# Sequence edits in a nanobody directed at RsfS

The target is the ribosomal silencing factor RsfS from Candidatus Aerophobetes.

Target sequence: MRISRRKRDLIPKRLIKDAIKIVEDKKAKDIVLLNLKEISTITDYFIICGGESSLHMRSIAQELEENLSKQGVTLLNPKDFMNNRWILLDFGSIVVHIFSQAGRDFYQLERLWADAGKTIVSDQ

Starting nanobody, numbered sequentially rather than by an antibody scheme: QVQLQESGGGLVQAGGSLRLSCAASGRISSFNALGWYRQAPGKERELVATIYIRGSIKYADSVRGRFTIARDNAKNTVYLQMNSLNPEDTAVYYCNARFHHIYSPSPTDYWGQGTQVTVSS

Here is the predicted structure of the unmutated complex.
Amino acid sequence: MRISRRKRDLIPKRLIKDAIKIVEDKKAKDIVLLNLKEISTITDYFIICGGESSLHMRSIAQELEENLSKQGVTLLNPKDFMNNRWILLDFGSIVVHIFSQAGRDFYQLERLWADAGKTIVSDQ
Amino acid sequence: QVQLQESGGGLVQAGGSLRLSCAASGRISSFNALGWYRQAPGKERELVATIYIRGSIKYADSVRGRFTIARDNAKNTVYLQMNSLNPEDTAVYYCNARFHHIYSPSPTDYWGQGTQVTVSS
């Protein structure tokens, strides 16, 4: 039965576009989109970006949660917006990773997921 | 806590064929990727073939058209059919199973002990 156990099976492209716009508008650093649809079942896409401070990271996370909630897209994982290295937001078909620079350098998530299709959205 | 056991390696003349098998202690249908890597003496380990959970397959350019990866979920086994072997295919071949974690940035890799393939000219 193909009826989705998670929203990611039915995600409209608008959700990705909206999430990217939110992180761009919040001035997130070095925004990258990874396409996991053919290589994993945990989600369809990662959005990876950076914040310049813990407050900046929290601001990005809050805007994502608030805006996407108004569109009926709920956060599926417990909030950990006080994390100063890595904030993960699971929206089902997309997962947003917000890193400090130190966290991004340590985990190197893009390298670990090199088999995913990669789109550089912003390299500032 | 997944264990992978390779078999089917050995000595074969150039132009010959071998079939490698990898038996897993866990359900292979649960892994996000299953694959074969190889390492020749003095070289880095390199990808040979990967089959992803949704069925898409990736081959190294050096083996495309000659090697075929397949899985049998009922037997919990991944296969590598190797045809038209040449001496440059000589290596230790490792089975890999990769599990993706939704709330961790790093996947978990499980590796077998390896099986030697030697292709004589």

All structures and outcomes here are computational predictions, untested by experiment.

## The CDR2 and CDR3 contacts

The first design, Y52F/I102D/Y103R, ranks far worse than the starting sequence, which remains the reference, the best design so far. In the reference, binder Tyr52 and Tyr103 hydrogen-bond to target Asp115 and Asp90 respectively, and binder Ile102 rests against target Ile42. The edits remove both hydroxyls and bring a charge to a hydrophobic contact. Any of these could be costly, but the variant cannot be placed reliably on the target.

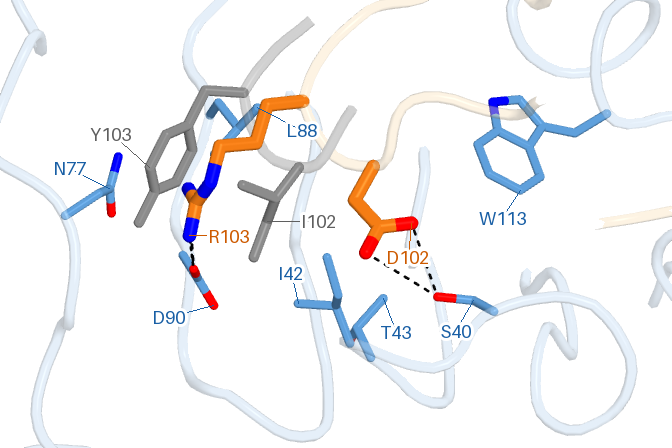
Y103R and I102D near target Ile42, Leu88 and Asp90, with old side chains in gray, new ones in orange and target residues in blue. In every panel, a dashed line is a polar contact in that particular model; the text follows the consensus of the predictions, so the two can differ.

R54K/H100K/S104A is predicted to weaken binding and is set aside. Binder His100 normally hydrogen-bonds to target Ser40 and lies against Ile42 and Trp113, where a flexible, charged lysine may be a poor substitute for a ring. With no dependable pose, that effect cannot be separated from those of the other edits.

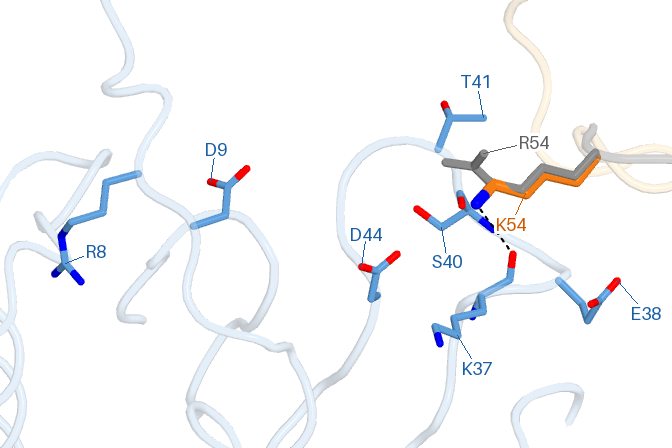
R54K beside target Arg8, Lys37 and Glu38.

H100Y/S104A/P107V gives a large predicted gain and becomes the reference. Binder Tyr100 keeps the contact with target Trp113 but leaves Ser40 and Ile42, hydrogen-bonding instead to Asp115. Binder Val107 meets target Leu112 as proline did, and binder position 104 still only grazes target Trp86.

Nearby, binder Asn32 moves its hydrogen bond from target Ser40 to the Ile39 backbone, and binder Arg54 trades the backbone of target Lys37 for that of Glu38. Binder Ile53 gains contact with target Ile39, while binder Lys58 loses its salt bridge to target Asp115. Tyrosine's longer reach plausibly drives this rearrangement, although the gain belongs to the edits as a group.

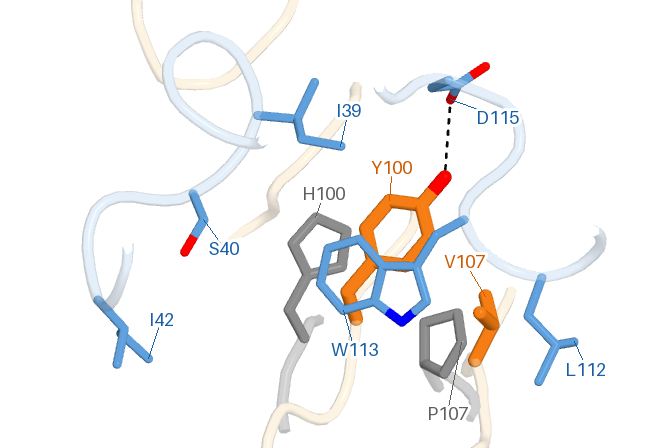
H100Y and P107V with target Leu112, Trp113 and Asp115.

## Around target Asp115 and Glu38

A33V ranks better and is carried forward. Binder Ala33, in CDR1, has no persistent contact, whereas the larger valine reaches target Asp115. Binder Tyr100 now also presses against that aspartate and bonds to its backbone, and binder Arg54 gains a hydrogen bond to the backbone of target Ser40. The added methyl groups appear to fill a gap and settle their neighbours.

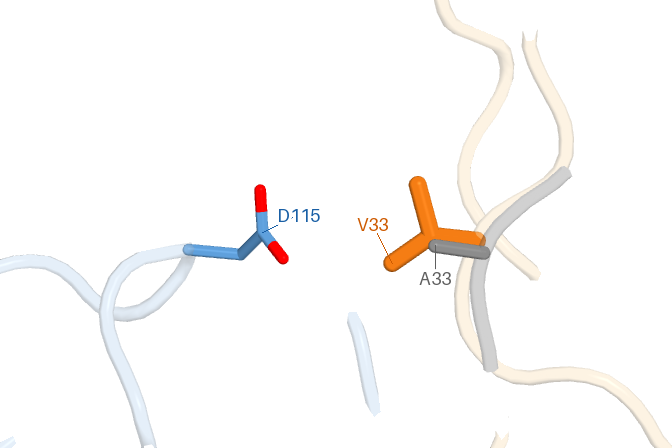
A33V next to target Asp115.

A large predicted loss follows from R54Y. The tyrosine still lies against target Glu38 and Thr41, but lacks the arginine's hydrogen bonds to the Glu38 and Ser40 backbones. Binder Ile53, Ser56 and Pro105 also lose contacts, suggesting that a rigid, bulky ring here disturbs the seating of CDR2 and, indirectly, CDR3.

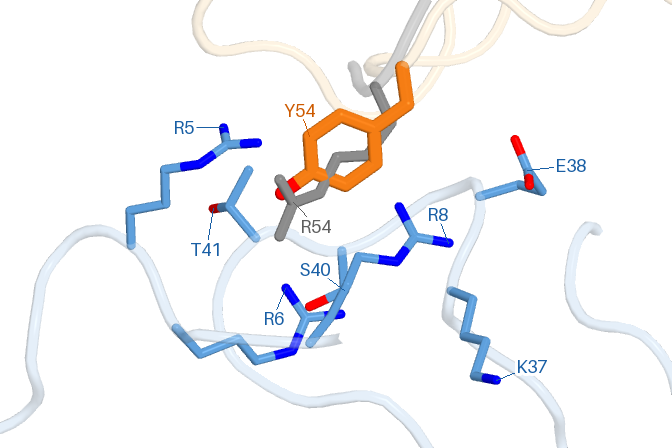
R54Y among target Glu38, Ser40 and Thr41.

Y100V ranks far below the reference. Valine retains contact with target Trp113 but gives up both the packing and the hydrogen bonds at Asp115. Because this edit stands alone, it indicates that a small hydrophobic side chain is insufficient at binder position 100, probably for want of length and a polar tip.

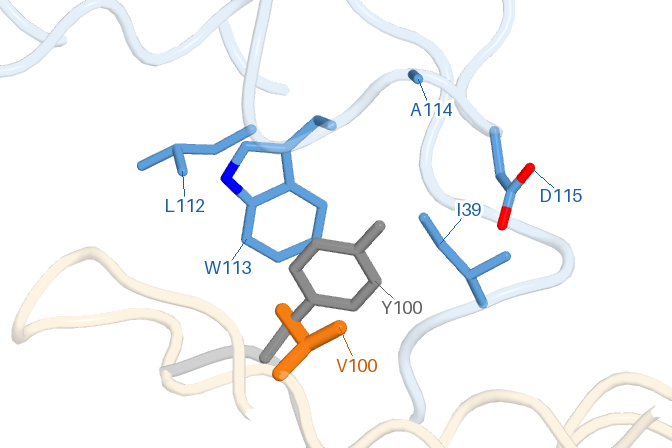
Y100V with target Trp113 and Asp115.

Y100H/A104S/V107P, which restores these starting residues while keeping binder Val33, is predicted to weaken binding greatly. Like valine, histidine at binder position 100 touches target Trp113 without engaging Asp115, and binder Val33 loses its own contact with that aspartate. The other edited positions keep their partners, so position 100 is the likeliest cause, though it is not isolated here.

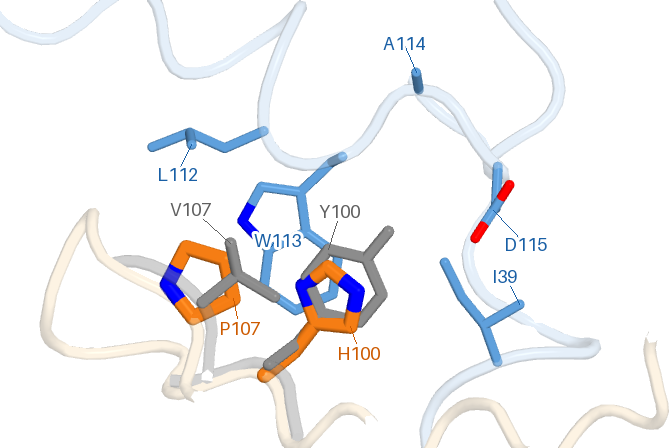
Y100H and V107P near target Leu112, Trp113 and Asp115.

## CDR3 on the target's strands, and the neighbouring loops

With V33H/Y100I/P105A, the design ranks far worse. No trustworthy pose emerges, so only the former contacts offer guidance. The edits replace binder Val33 and Tyr100, both adjoining target Asp115, and remove the proline ring that lies against target Trp86 and Tyr107. Losing Tyr100 could be enough, judging from Y100V.

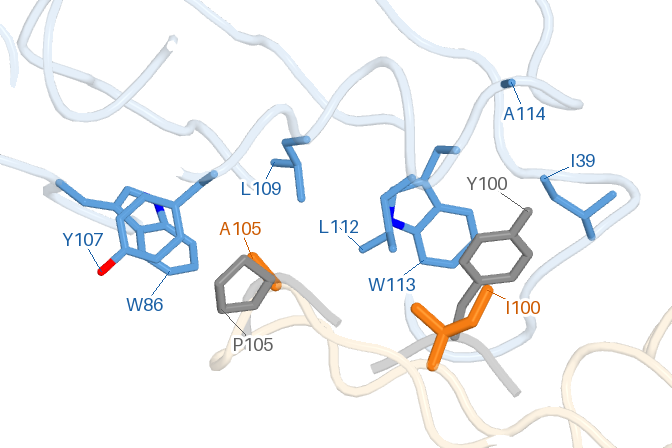
Y100I and P105A with target Trp86, Tyr107 and Trp113.

R54H/R98Y/Y103M brings a large predicted loss, and its placement on the target is uncertain. In the reference, binder Arg98 forms a salt bridge with target Asp115, while binder Tyr103 covers target Leu88 and hydrogen-bonds to Asp90. Tyrosine cannot supply the arginine's charge, nor methionine the tyrosine's hydroxyl, and binder position 54 again receives a ring. Their separate costs are unknown.

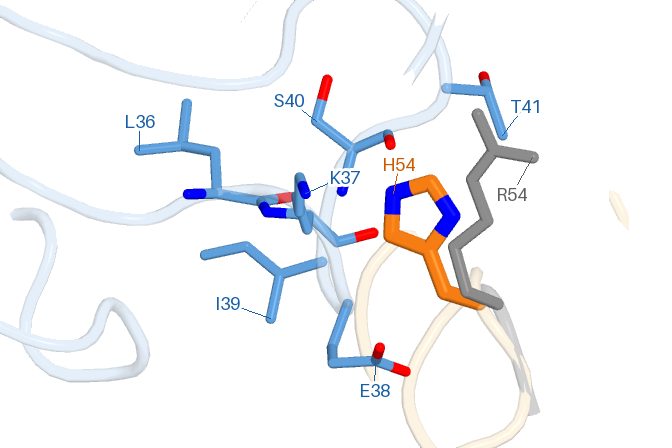
R54H, overlaid on the reference pose, near target Glu38, Ser40 and Thr41.

Y52R/Y103H/P105S ranks far worse. Binder Arg52 keeps target Ile39 but exchanges Asp115 for Glu38, and binder Ser105 keeps target Trp86 but loses Tyr107. Binder His103 preserves the contacts with target Leu88 and Asp90, including the hydrogen bond. Reduced nonpolar surface and the loss of proline's rigidity may both contribute.

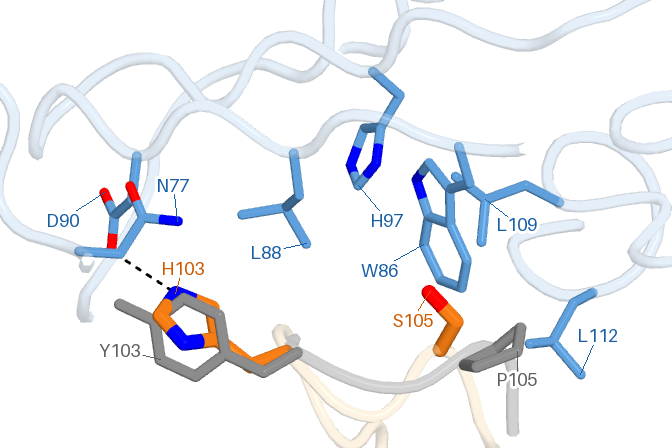
Y103H and P105S facing target Trp86, Leu88 and Asp90.

## CDR2 and the rim of the interface

R54K/F99R/T108D is predicted to strengthen binding and becomes the reference. Binder Lys54 preserves the packing against target Glu38 and Thr41 and the main-chain hydrogen bond with Glu38, and it bonds to the Lys37 backbone in place of Ser40. Binder positions 99 and 108 have no lasting target contact before or after, while binder Ser56 and Tyr100 each give up an interaction. The contacts therefore do not explain the gain, though they show that lysine is accommodated at position 54.

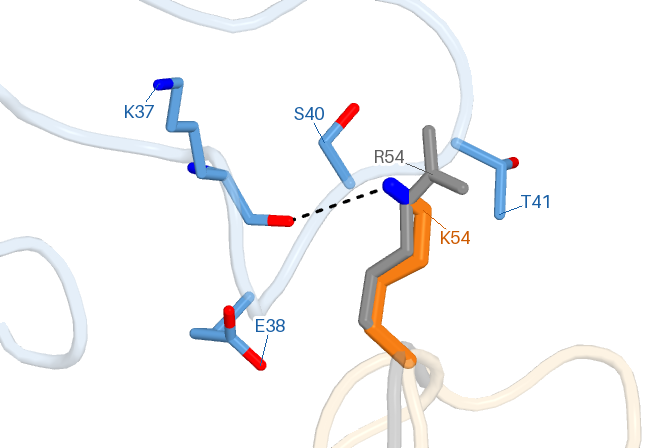
R54K alongside target Lys37, Glu38, Ser40 and Thr41.

I57T leaves the ranking essentially unchanged and is not retained. Neither side chain at this binder position engages the target consistently, which probably explains why a change in polarity matters so little.

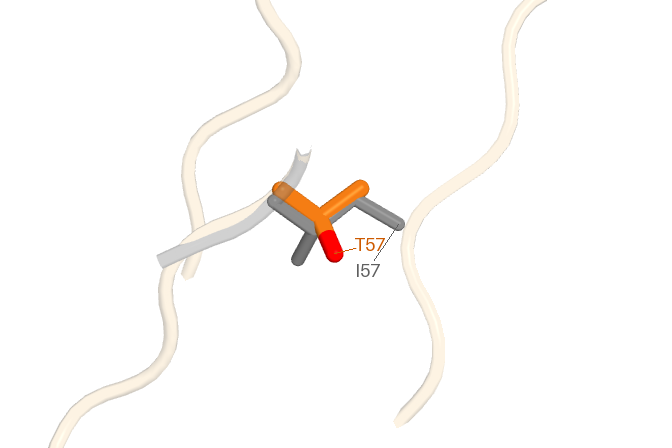
I57T, with no target residue near enough to be drawn.

Y52F ranks about level with the reference, so tyrosine stays. Binder Phe52 keeps the contact with target Ile39 and loses that with Asp115, while binder Ser56 gains packing against target Glu38. The hydroxyl at binder position 52 thus seems dispensable in this background.

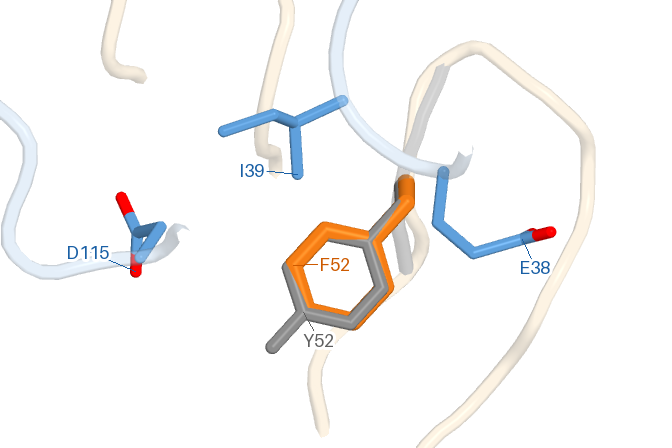
Y52F beside target Glu38, Ile39 and Asp115.

## The CDR3 loop and its flanks

For S56H/Y100W/Y103F, the prediction is much weaker binding, with no well-defined pose. Each edit removes a hydroxyl from a residue that hydrogen-bonds to an acidic partner: binder Ser56, Tyr100 and Tyr103 pair with target Glu38, Asp115 and Asp90 respectively. Some of these bonds may be important, although the bulk of tryptophan is another possible cause.

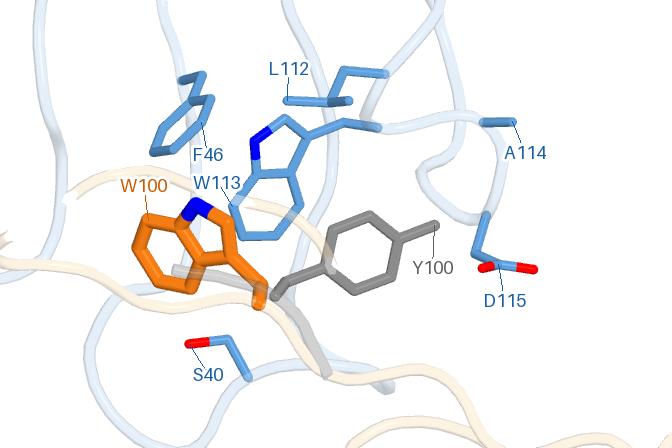
Y100W, overlaid on the reference pose, near target Leu112, Trp113 and Asp115.

V33A/V107P/D108T, a return to the starting residues at these positions, ranks far worse. Binder Ala33 only brushes target Asp115, binder Pro107 still meets target Leu112, and binder position 108 remains without a stable partner. Binder Ile102 also shifts from target Trp113 to Thr43, and a new hydrogen bond from binder Tyr52 to target Asp115 does not compensate. The result agrees with the earlier benefit of Val33, without excluding effects of the other edits.

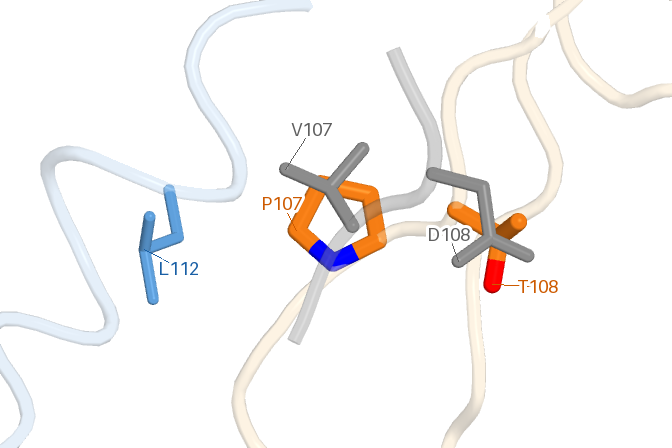
V107P and D108T with target Leu112.

Y52F/R98S/S106R produces a large predicted loss. Serine at binder position 98 abolishes the salt bridge to target Asp115, and binder Val33 and Tyr100 no longer pack against that residue. Binder Phe52 retains its contacts, and binder position 106 only skims target Leu112 in either form. Since Y52F alone is neutral, R98S is the most plausible cause, though S106R is not tested separately.

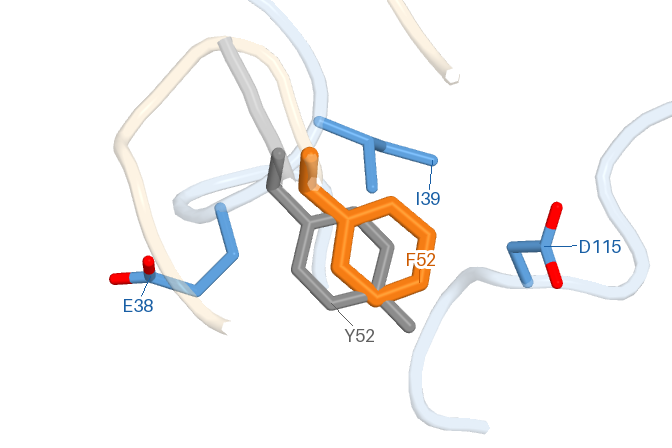
Y52F near target Glu38, Ile39 and Asp115.

A104P ranks worse and is not adopted. The faint contact of binder Ala104 with target Trp86 disappears, and neighbouring binder Pro105 loses target Tyr107. Binder Tyr100 gains contact with target Ile39 and a hydrogen bond to the Leu112 backbone, which suggests that consecutive prolines reshape the loop at a net cost.

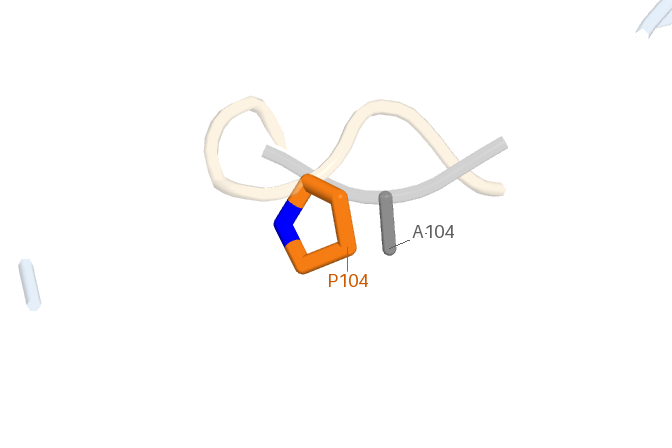
A104P, with no target residue within drawing range.

## The interface as a whole

The best design overall is the reference established by R54K/F99R/T108D. It carries A33V/R54K/F99R/H100Y/S104A/P107V/T108D relative to the starting nanobody and ranks far better than it, with a confidently predicted interface.

Final sequence: QVQLQESGGGLVQAGGSLRLSCAASGRISSFNVLGWYRQAPGKERELVATIYIKGSIKYADSVRGRFTIARDNAKNTVYLQMNSLNPEDTAVYYCNARRYHIYAPSVDDYWGQGTQVTVSS

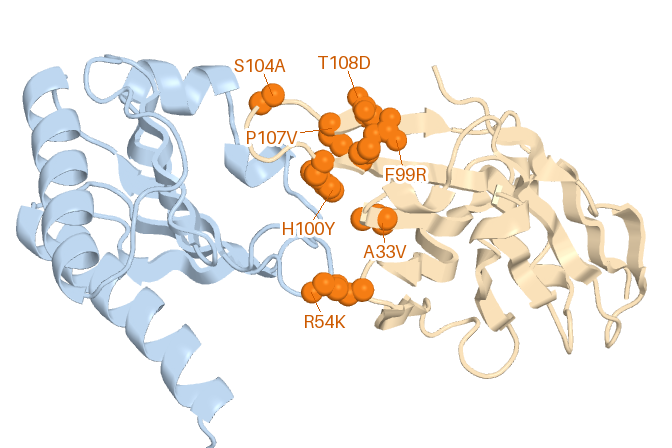
The final complex, with the target in pale blue, the binder in pale orange and side chains that differ from the start as orange spheres.

The predictions favor a binder that surrounds target Asp115 with a compact hydrophobic valine at position 33, a positively charged arginine at 98, and a tyrosine at 100 that also lies against target Trp113. Single edits support Val33 and Tyr100, whereas the role of Arg98 is inferred from combinations. Along target Lys37 to Thr41, the favored binder has an aromatic ring at 52, isoleucine at 53 and a flexible, basic side chain at 54, with hydrogen bonds from Asn32 and Ser56.

The rest of CDR3 covers largely nonpolar surface, though its residues are tested mostly in groups. Binder Ile102 meets target Ile42, Phe46 and Trp113, binder Pro105 meets target Trp86 and Tyr107, and binder Val107 meets target Leu112. Binder Tyr103 offers a ring to target Leu88 and a hydrogen bond to Asp90.

In the binder, the predictions disfavor shrinking position 33 or 100, placing tyrosine at 54 or proline at 104, and probably removing the charge at 98. Threonine at 57 and phenylalanine at 52 are tolerated but bring no predicted gain.